Side-chain replacements in an antibody Fv against a PqqD family protein

The surface that the starting antibody covered on its target, a PqqD family protein from Eubacteriales, ran from a set of strands, across an extended loop, to the neighboring helices. It mixed nonpolar patches with exposed backbone and charged side chains. All structures and binding effects described here were computed, not measured.

Target sequence: MKIKDGFIYRQVAGQHVVIPVGENIADFNGIVNLNETAAFMWLKLQEGSSQEQLVAALQNEFDVDAQQALQDVAAFVQDLRELKAIADE

Starting Fv: VH: QVKLQQSGAEFVKAGASVKLSCKTSGYSVLGYYIHWVKQSPGQGLEWIGEIANDGYTINYNQKFKGKATLTVDKSSSTAYMHLNSLTSEDSAVYYCTSLNLNSSSWGQGTTVTVSS VL: DIELTQSPLSLPVSLGDQASISCTSSQSLYLEEDINLLHWYLQKPGQSPKLLIYTASNRYSGVPDRFSGSGSGTDFTLKISRVEAADLGIYFCSQSRELPFTFGGGTKLEIK

Here is the predicted structure of the unmutated complex.
């Protein structure tokens, strides 16, 4: 799983900001803020990650148990697929 | 979609403290920031500070450092603002708001009235 | 702190008129990719503020297309092509480019 090309990540005014560019503007529903845990997952998916790798990375970085991490990762990935932000090929 | 419900009006004496609450409902795995905004009678809006819903980011307007303290209780999905050493200048409506760039929700406001 | 100056402070109109509200920033609100972190809110009487326009020109969900925002850098404009009774209230610009976040002083849209 990997974030599609055509997204810009920035830290602005103490917040994590994701900006769609080009063809992604229509699908991603504009510009969004991410909290710390979501920004961490976004940056891992920019490099490419399996769901299992992302769960492990989340647990290494944050105080979260395995079941909560699995649920959070699954929900995050599903939301990004609905926003058409993930390349599936 | 995040919805915000604020605590009720406060009528307090100068020198006292209050703790305002902002309960969130709805879920966002992208997260959100709870901002606090002051609206004084006959004046505009002042940004007090922000706290991320995961508790990892807190920022204050310098003007409100020492006056306001922001916390979040993740288990109850409730953000709090503590205002100390109240004066008549603190009498205002206080809003909590989740300012995402493409999604915004505001609480109904909490009126704080400080008597001398 | 970034100061936002709105003009006019009061804007009396007749229903159906076009209205135009200005917001000028003491510093550029430009980020990149034609994105300016300037936003517009409407506070109707007795209500909380509600987002109308984000990033200078993007209408928030459910906002009628008679509202339009424009501008870049330091100078921004909100236009209402045909004012309706539901549009009356106080309009605020805000910036999220730098801490602390700041708001303009407001523009009251009211019937003549």
């Amino acid at each position: 799983m990997k974030i599609k090309d055509g997204f810009i990540y920035r830290q602005v005014a103490g917040q994590h900001v994701v900006i769609p560019v080009g063809e992604n503007i229509a699908d991603f529903n504009g510009i969004v803020n991410l909290n710390e845990t979501a920004a961490f997952m976004w940056l891992k998916l920019q490099e490419g990650s399996s769901q299992e790798q992302l769960v492990a990375a989340l647990q290494n970085e944050f105080d979260v148990d395995a079941q909560q991490a699995l649920q959070d990762v699954a929900a995050f990935v599903q939301d990004l697929r609905e926003l058409k932000a993930i390349a599936d090929e | 979609q995040v919805k915000l419900q604020q605590s009720g009006a406060e009528f307090v004496k100068a020198g006292a403290s209050v703790k305002l609450s902002c309960k969130t409902s709805g879920y966002s795995v992208l997260g959100y920031y709870i901002h606090w905004v002051k609206q004084s009678p006959g004046q505009g809006l002042e940004w007090i500070g922000e706290i991320a819903n995961d508790g990892y980011t807190i920022n204050y307007n310098q003007k409100f450092k020492g006056k306001a303290t922001l916390t979040v209780d993740k288990s109850s999905s409730t953000a709090y603002m503590h205002l100390n050493s109240l004066t008549s200048e603190d009498s205002a409506v206080y809003y909590c708001t989740s300012l995402n760039l493409n999604s915004s929700s505001w609480g109904q406001g909490t009126t704080v009235t400080v008597s001398s | 702190d970034i100061e936002l100056t709105q003009s006019p402070l009061s804007l009396p109109v007749s229903l159906g008129d076009q209205a135009s509200i200005s917001c000028t920033s003491s510093q550029s609100l430009y980020l990149e990719e034609d994105i300016n972190l300037l936003h517009w809110y409407l506070q109707k009487p007795g209500q909380s503020p509600k987002l109308l326009i984000y990033t200078a020109s993007n209408r928030y969900s459910g906002v009628p297309d008679r509202f339009s925002g424009s501008g870049s850098g330091t100078d921004f404009t909100l236009k209402i092509s045909r004012v309706e009774a539901a549009d009356l209230g106080i309009y605020f610009c805000s910036q999220s480019r730098e801490l602390p976040f700041t708001f303009g002083g407001g523009t009251k849209l009211e019937i003549k």

Binder residues carry the prefix H: (heavy chain) or L: (light chain), and target residues carry none. Numbering is sequential along each chain and follows no antibody scheme. Each round was compared with the incumbent, the best design up to that point.

Round 1. Glycine was put in place of H:Asn102, a CDR-H3 residue that made a backbone-to-backbone hydrogen bond with Ile31. Predicted binding was essentially unchanged, and the starting design stayed. The glycine only grazed Phe28 and Asn29, and H:Tyr33 lost its packing on Gln15. The contacts did not explain why these losses cost so little.

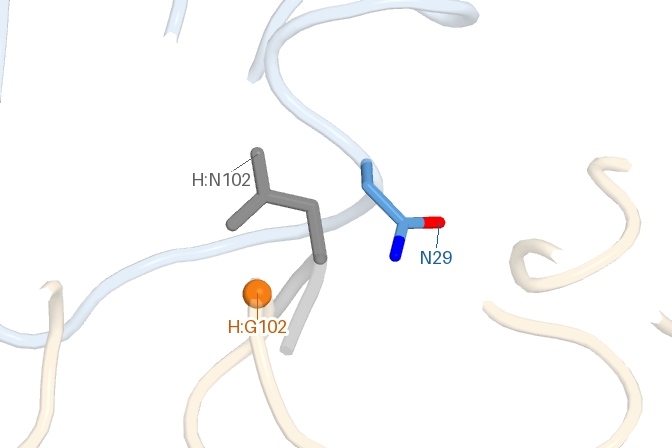
Glycine in place of H:Asn102 near Asn29, with the old binder laid onto the new pose and the old side chain in gray, the new residue in orange and the target in blue. In every panel, a dashed line is a polar contact in that particular model; a bond that most other predictions lack is treated as absent in the text.

Round 2. Tyrosine went in place of H:Val29, which packed on Ala75, Phe76 and Asp79 in a target helix. In CDR-L3, leucines took the places of L:Arg97, which brushed Val12 and Ala13, and L:Phe101, which packed on Ala13. The calculation had no preference, so none was kept. The tyrosine added a hydrogen bond to Asp72, while both leucines made only glancing contact. Gains and losses may have canceled, or each may have been small.

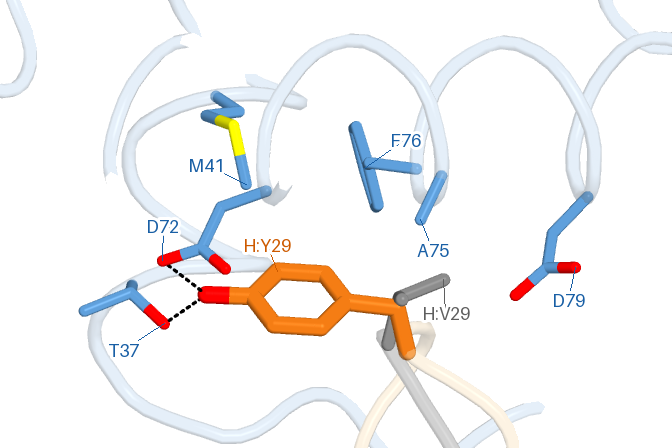
Tyrosine in place of H:Val29, with Asp72, Ala75, Phe76 and Asp79.

Round 3. Arginine was tried in place of H:Tyr56, whose ring lay against Glu36 and Phe62 from CDR-H2. This design came out ahead in the prediction and became the incumbent. The arginine made only light contact with Glu36, Thr37, Phe62 and Val64, but H:Leu30 gained packing on Asp79 and Leu83. Positive charge could suit the acidic surroundings, although no salt bridge formed; removing the tyrosine may simply have let the heavy chain settle differently.

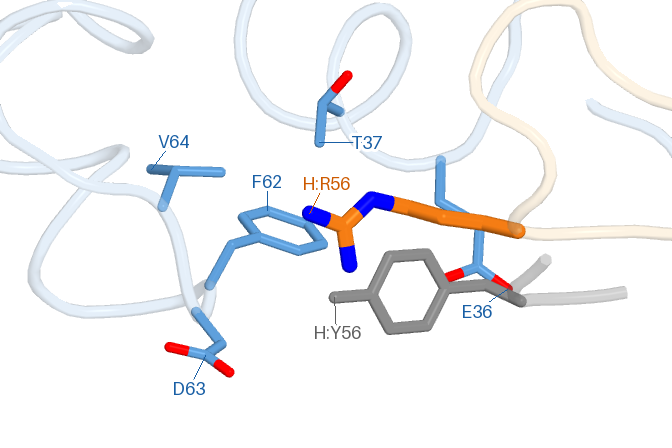
Arginine in place of H:Tyr56, with Glu36, Thr37, Phe62, Asp63 and Val64.

Round 4. Histidine was put in place of the new H:Arg56, at its loose contact with Glu36 and nearby residues. By the model, binding was about as likely as before, and arginine stayed. The histidine had no steady contact, and H:Leu30 left Leu83. Since histidine is mostly uncharged, the earlier gain probably owed more to losing tyrosine than to acquiring a charge.

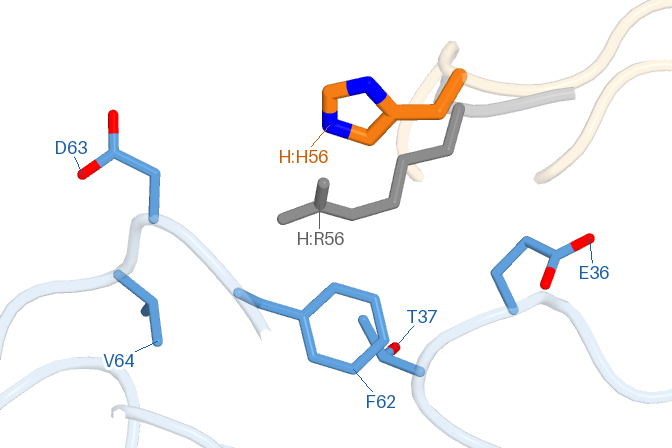
Histidine in place of H:Arg56, with Glu36, Thr37, Phe62, Asp63 and Val64.

Round 5. Serine went in place of H:Leu101, which packed from CDR-H3 on Val32 and Asn33. The replacement was predicted to strengthen binding and was carried forward. Serine barely reached Ile31 and Asn33, and H:Leu30 lost its contact with Leu83, but H:Tyr33 now packed on Leu34 and hydrogen-bonded to its backbone. In this particular design, a smaller side chain may have let neighboring residues approach the target loop.

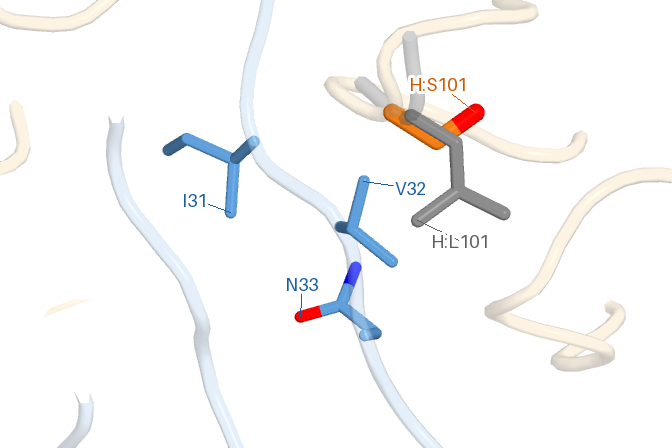
Serine in place of H:Leu101, with Ile31, Val32 and Asn33.

Round 6. Three replacements came together: histidine in place of H:Tyr27, which had no steady contact; glutamine in place of H:Gly31, which grazed Asn33; and asparagine in place of H:Glu50, which packed on and hydrogen-bonded to Gln15. The calculation favored the set, and all three entered the incumbent. H:His27 formed a hydrogen bond to Glu82, H:Gln31 held no lasting contact, and H:Asn50 only skimmed Gln15. H:Val29 gained packing on Asp79 and Leu83, and H:Leu30 on Phe28, while H:Tyr33 released Leu34 and L:Thr55 released Ile31. CDR-H1 seemed to have seated better against the helices, though no single replacement could be credited.

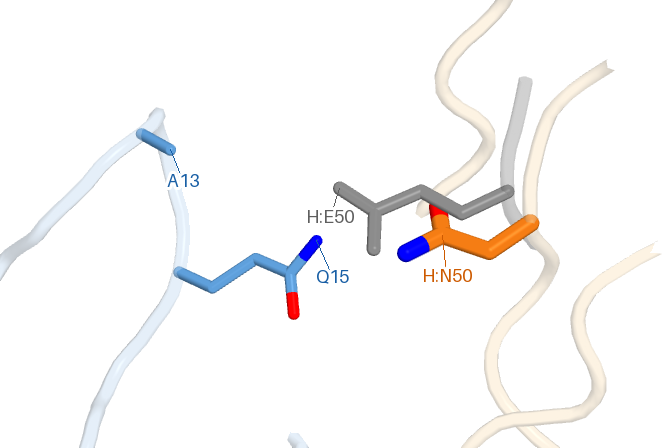
Asparagine in place of H:Glu50, with Ala13 and Gln15.

Round 7. Phenylalanine was tried in place of H:Tyr33, which by now packed on Asn33 and Asn35. The predicted effect was neutral, and tyrosine was retained. The new ring kept Asn33 but lost Asn35. The hydroxyl, the only difference between these residues, apparently added little in this pose.

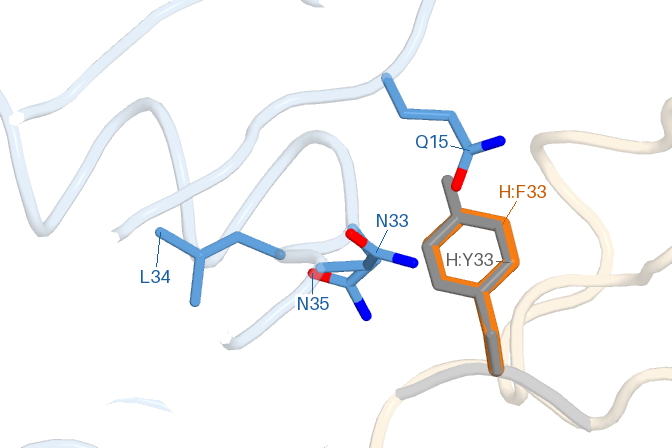
Phenylalanine in place of H:Tyr33, with Gln15, Asn33, Leu34 and Asn35.

Round 8. Glutamate went in place of H:Tyr32, a CDR-H1 residue that had come to pack on Leu34, Asn35 and Ala38. With it came asparagine in place of L:Ser96, which grazed Val12, Ala13 and Ile31, and phenylalanine in place of L:Leu99, which packed on Ala13. The design came out behind in the prediction and was dropped. The glutamate hydrogen-bonded to Asn35 but missed Ala38, L:Asn96 remained marginal, and L:Phe99 also reached Gln15. H:Leu30 lost a backbone hydrogen bond to Asp79, and H:Arg56 left Glu36. A carboxylate in a partly nonpolar site was a plausible cause, but the light-chain changes could have contributed.

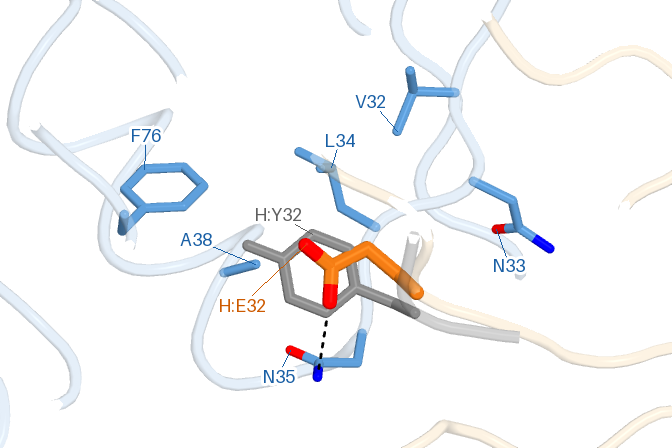
Glutamate in place of H:Tyr32, with Asn33, Leu34, Asn35 and Ala38.

Round 9. Valine alone was put in place of H:Tyr32, at the same contact with Leu34, Asn35 and Ala38. This variant was less likely to bind, by the model, and the incumbent stood. Valine still packed on Leu34 and Asn35 but fell short of Ala38. Nonpolar character was therefore not enough, and the site appeared to need the reach and broad face of the ring.

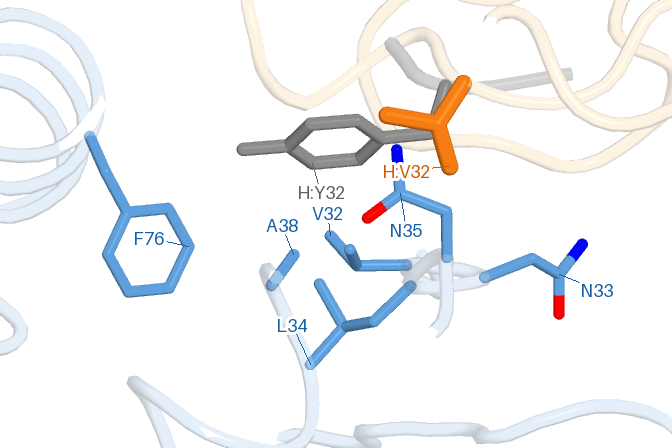
Valine in place of H:Tyr32, with Leu34, Asn35, Ala38 and Phe76.

Round 10. Serine was tried in place of H:Tyr32, along with asparagine in place of H:Asp54, which hydrogen-bonded to Asn35, and aspartate in place of L:Glu32, which packed on Ile8 and formed a salt bridge with Arg10. The calculation disfavored the combination, and it was discarded. Serine hydrogen-bonded to the backbone of Asn33 and Asn35 but did not reach Ala38. H:Asn54 kept only packing on Asn35, and L:Asp32 kept the salt bridge without Ile8. CDR-H1 also lost contacts with Glu82, Leu83 and Phe28, while gaining Ala75 and Phe76. Blame could not be divided, but new hydrogen bonds again seemed a poor substitute for the ring.

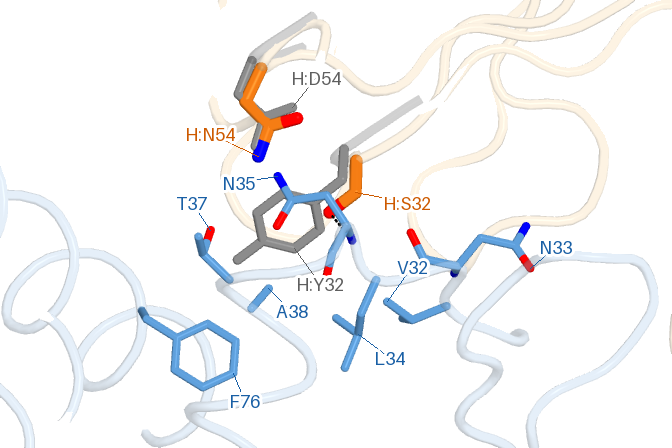
Serine in place of H:Tyr32 and asparagine in place of H:Asp54, with Asn33, Leu34, Asn35, Thr37 and Ala38.

Round 11. Methionine went in place of L:Glu32, the CDR-L1 partner of Ile8 and Arg10. It drew level with the incumbent in the prediction and was not kept. Methionine packed on both residues without a salt bridge. Exposed ion pairs compete with water and often contribute little, so packing may have served equally well.

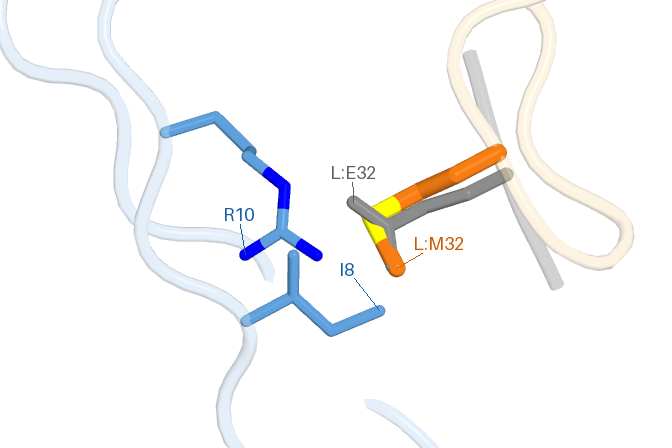
Methionine in place of L:Glu32, with Ile8 and Arg10.

Round 12. Isoleucines were put in place of H:Tyr33, on Asn33 and Asn35, and L:Glu32, on Ile8 and Arg10. Glycine went in place of H:Asn102, which packed on Gly30 and Val32 and bonded to the backbone of Ile31. The predicted effect was negligible, and the incumbent remained. Both isoleucines packed on their predecessors' partners, and glycine kept the backbone bond, which needs no side chain. The hydrogen bonds of H:His27 and H:Asp54 disappeared, perhaps offset by new packing on Phe76, Val12 and Gln15.

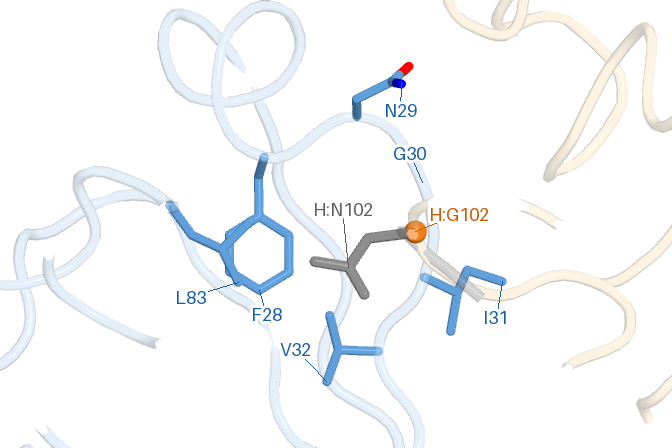
Glycine in place of H:Asn102, with Gly30, Ile31 and Val32.

Round 13. Arginine was tried in place of H:Asn100, which packed on Ile31 and shared a backbone hydrogen bond with it. The model rated the two designs alike, so asparagine stayed. Arginine preserved both interactions, although H:Asn102 lost its hold on the loop from Gly30 to Val32. Main-chain position probably mattered more here than side-chain identity.

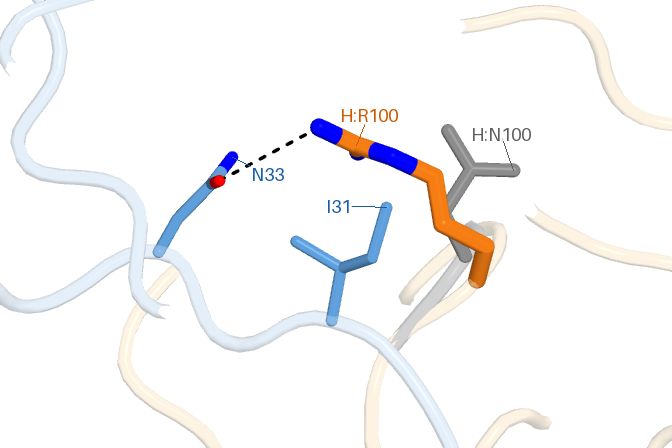
Arginine in place of H:Asn100, with Ile31 and Asn33.

Round 14. Tyrosine went in place of L:Arg59, a CDR-L2 residue in faint contact with Asn29. Binding was predicted to be much the same, and the change was set aside. Tyrosine was equally remote; L:Thr55 gained packing on Ile31 as H:Asn100 lost it. The position seemed too peripheral for its chemistry to count.

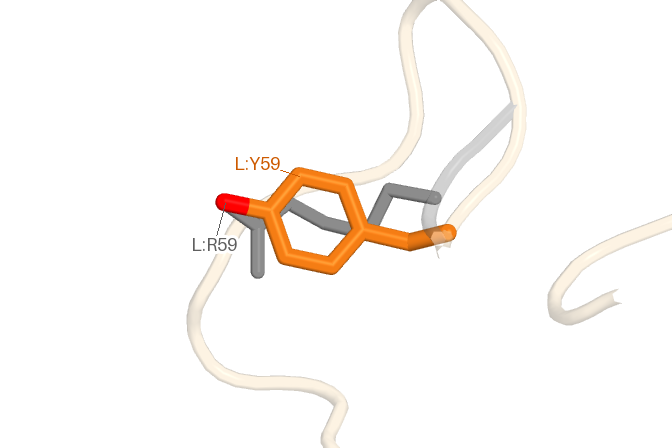
Tyrosine in place of L:Arg59, with no target residue near enough to be drawn.

Round 15. Lysine was put in place of H:Ser101, which lightly touched Asn29 and Ile31. The calculation favored neither, leaving serine in the incumbent. Lysine only skimmed the stretch from Asn29 to Val32, which has no acidic side chain to pair with. L:Ser61 gained packing on Asn29, while H:Asn102 lost Gly30 and its bond to Ile31, possibly an even trade.

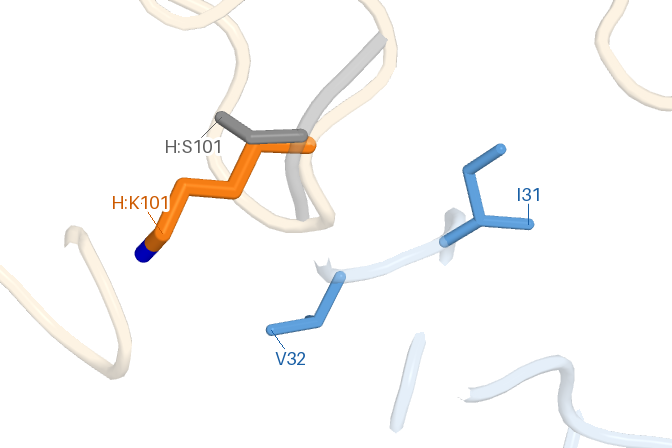
Lysine in place of H:Ser101, with Ile31 and Val32.

Round 16. Phenylalanine was tried in place of L:Arg97, at the fringe of Val12 and Ala13. Predicted binding hardly moved, and arginine was retained. The ring came no closer, though L:Leu37 gained packing on Val12. A nonpolar group presumably had little to offer where it could not be buried.

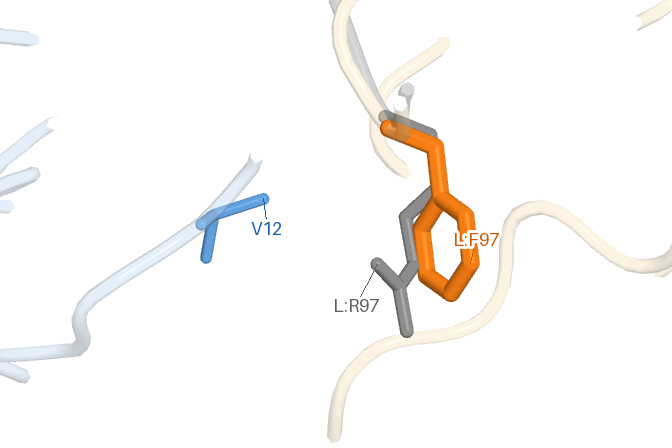
Phenylalanine in place of L:Arg97, with Val12.

Round 17. Leucine went in place of H:Ser101, near Asn29 and Ile31, restoring the starting residue. The result was a tie in the prediction, and serine stayed. Leucine now packed on Gly30 and Ile31, instead of Val32 and Asn33 as it had before round 5; L:Leu37 gained Val12 and H:Arg56 lost Glu36. Serine's earlier advantage thus appeared to depend on context, the loop having perhaps found room for a larger residue after round 6.

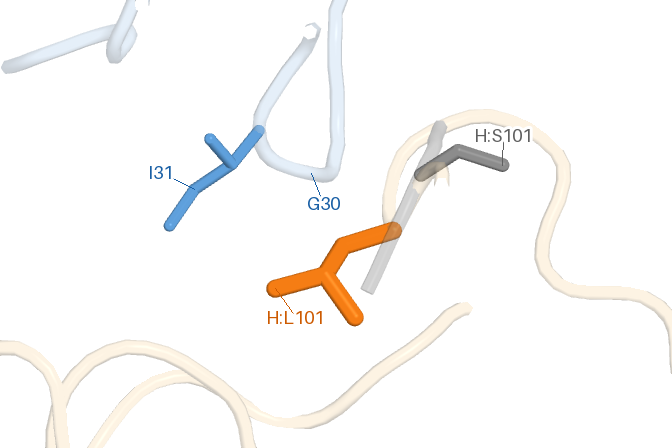
Leucine in place of H:Ser101, with Gly30 and Ile31.

The best design overall was the incumbent from round 6, which came out far ahead of the start in the prediction and had a confidently modeled interface. It carried H:His27, H:Gln31, H:Asn50, H:Arg56 and H:Ser101, with the light chain unchanged.

Final Fv: VH: QVKLQQSGAEFVKAGASVKLSCKTSGHSVLQYYIHWVKQSPGQGLEWIGNIANDGRTINYNQKFKGKATLTVDKSSSTAYMHLNSLTSEDSAVYYCTSLNSNSSSWGQGTTVTVSS VL: DIELTQSPLSLPVSLGDQASISCTSSQSLYLEEDINLLHWYLQKPGQSPKLLIYTASNRYSGVPDRFSGSGSGTDFTLKISRVEAADLGIYFCSQSRELPFTFGGGTKLEIK

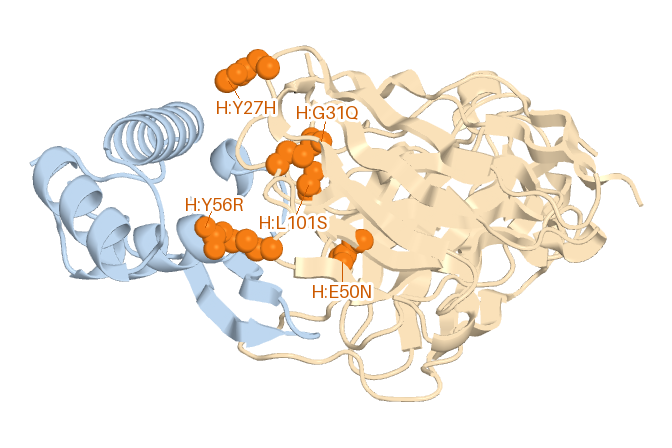
The final complex, with the target in pale blue, the binder in pale orange and the side chains that differ from the start as orange spheres.

The predictions favored a binder anchored by CDR-H1. The clearest requirement was a large ring at H:32, spanning Leu34, Asn35 and Ala38. Beside it, H:Leu30, which was never varied, sat among Phe28, Val32, Phe76, Leu80 and Leu83, with H:Val29 on Asp79 and Leu83 and H:His27 bonded to Glu82. Polar H:Asn53 and H:Asp54 met Asn35, and CDR-H3 paired with the backbone of Ile31 while tolerating varied side chains. The light chain supplied nonpolar packing on Ile8, Val12, Ala13 and Ile19, and Arg10 accepted either an acidic or a nonpolar partner at L:32. The choices to avoid, by the model, were smaller or acidic residues at H:32 and tyrosine at H:56, where arginine and histidine did about equally well. Extra bulk at H:101 and aromatic rings at the fringe positions L:59 and L:97 brought no predicted gain.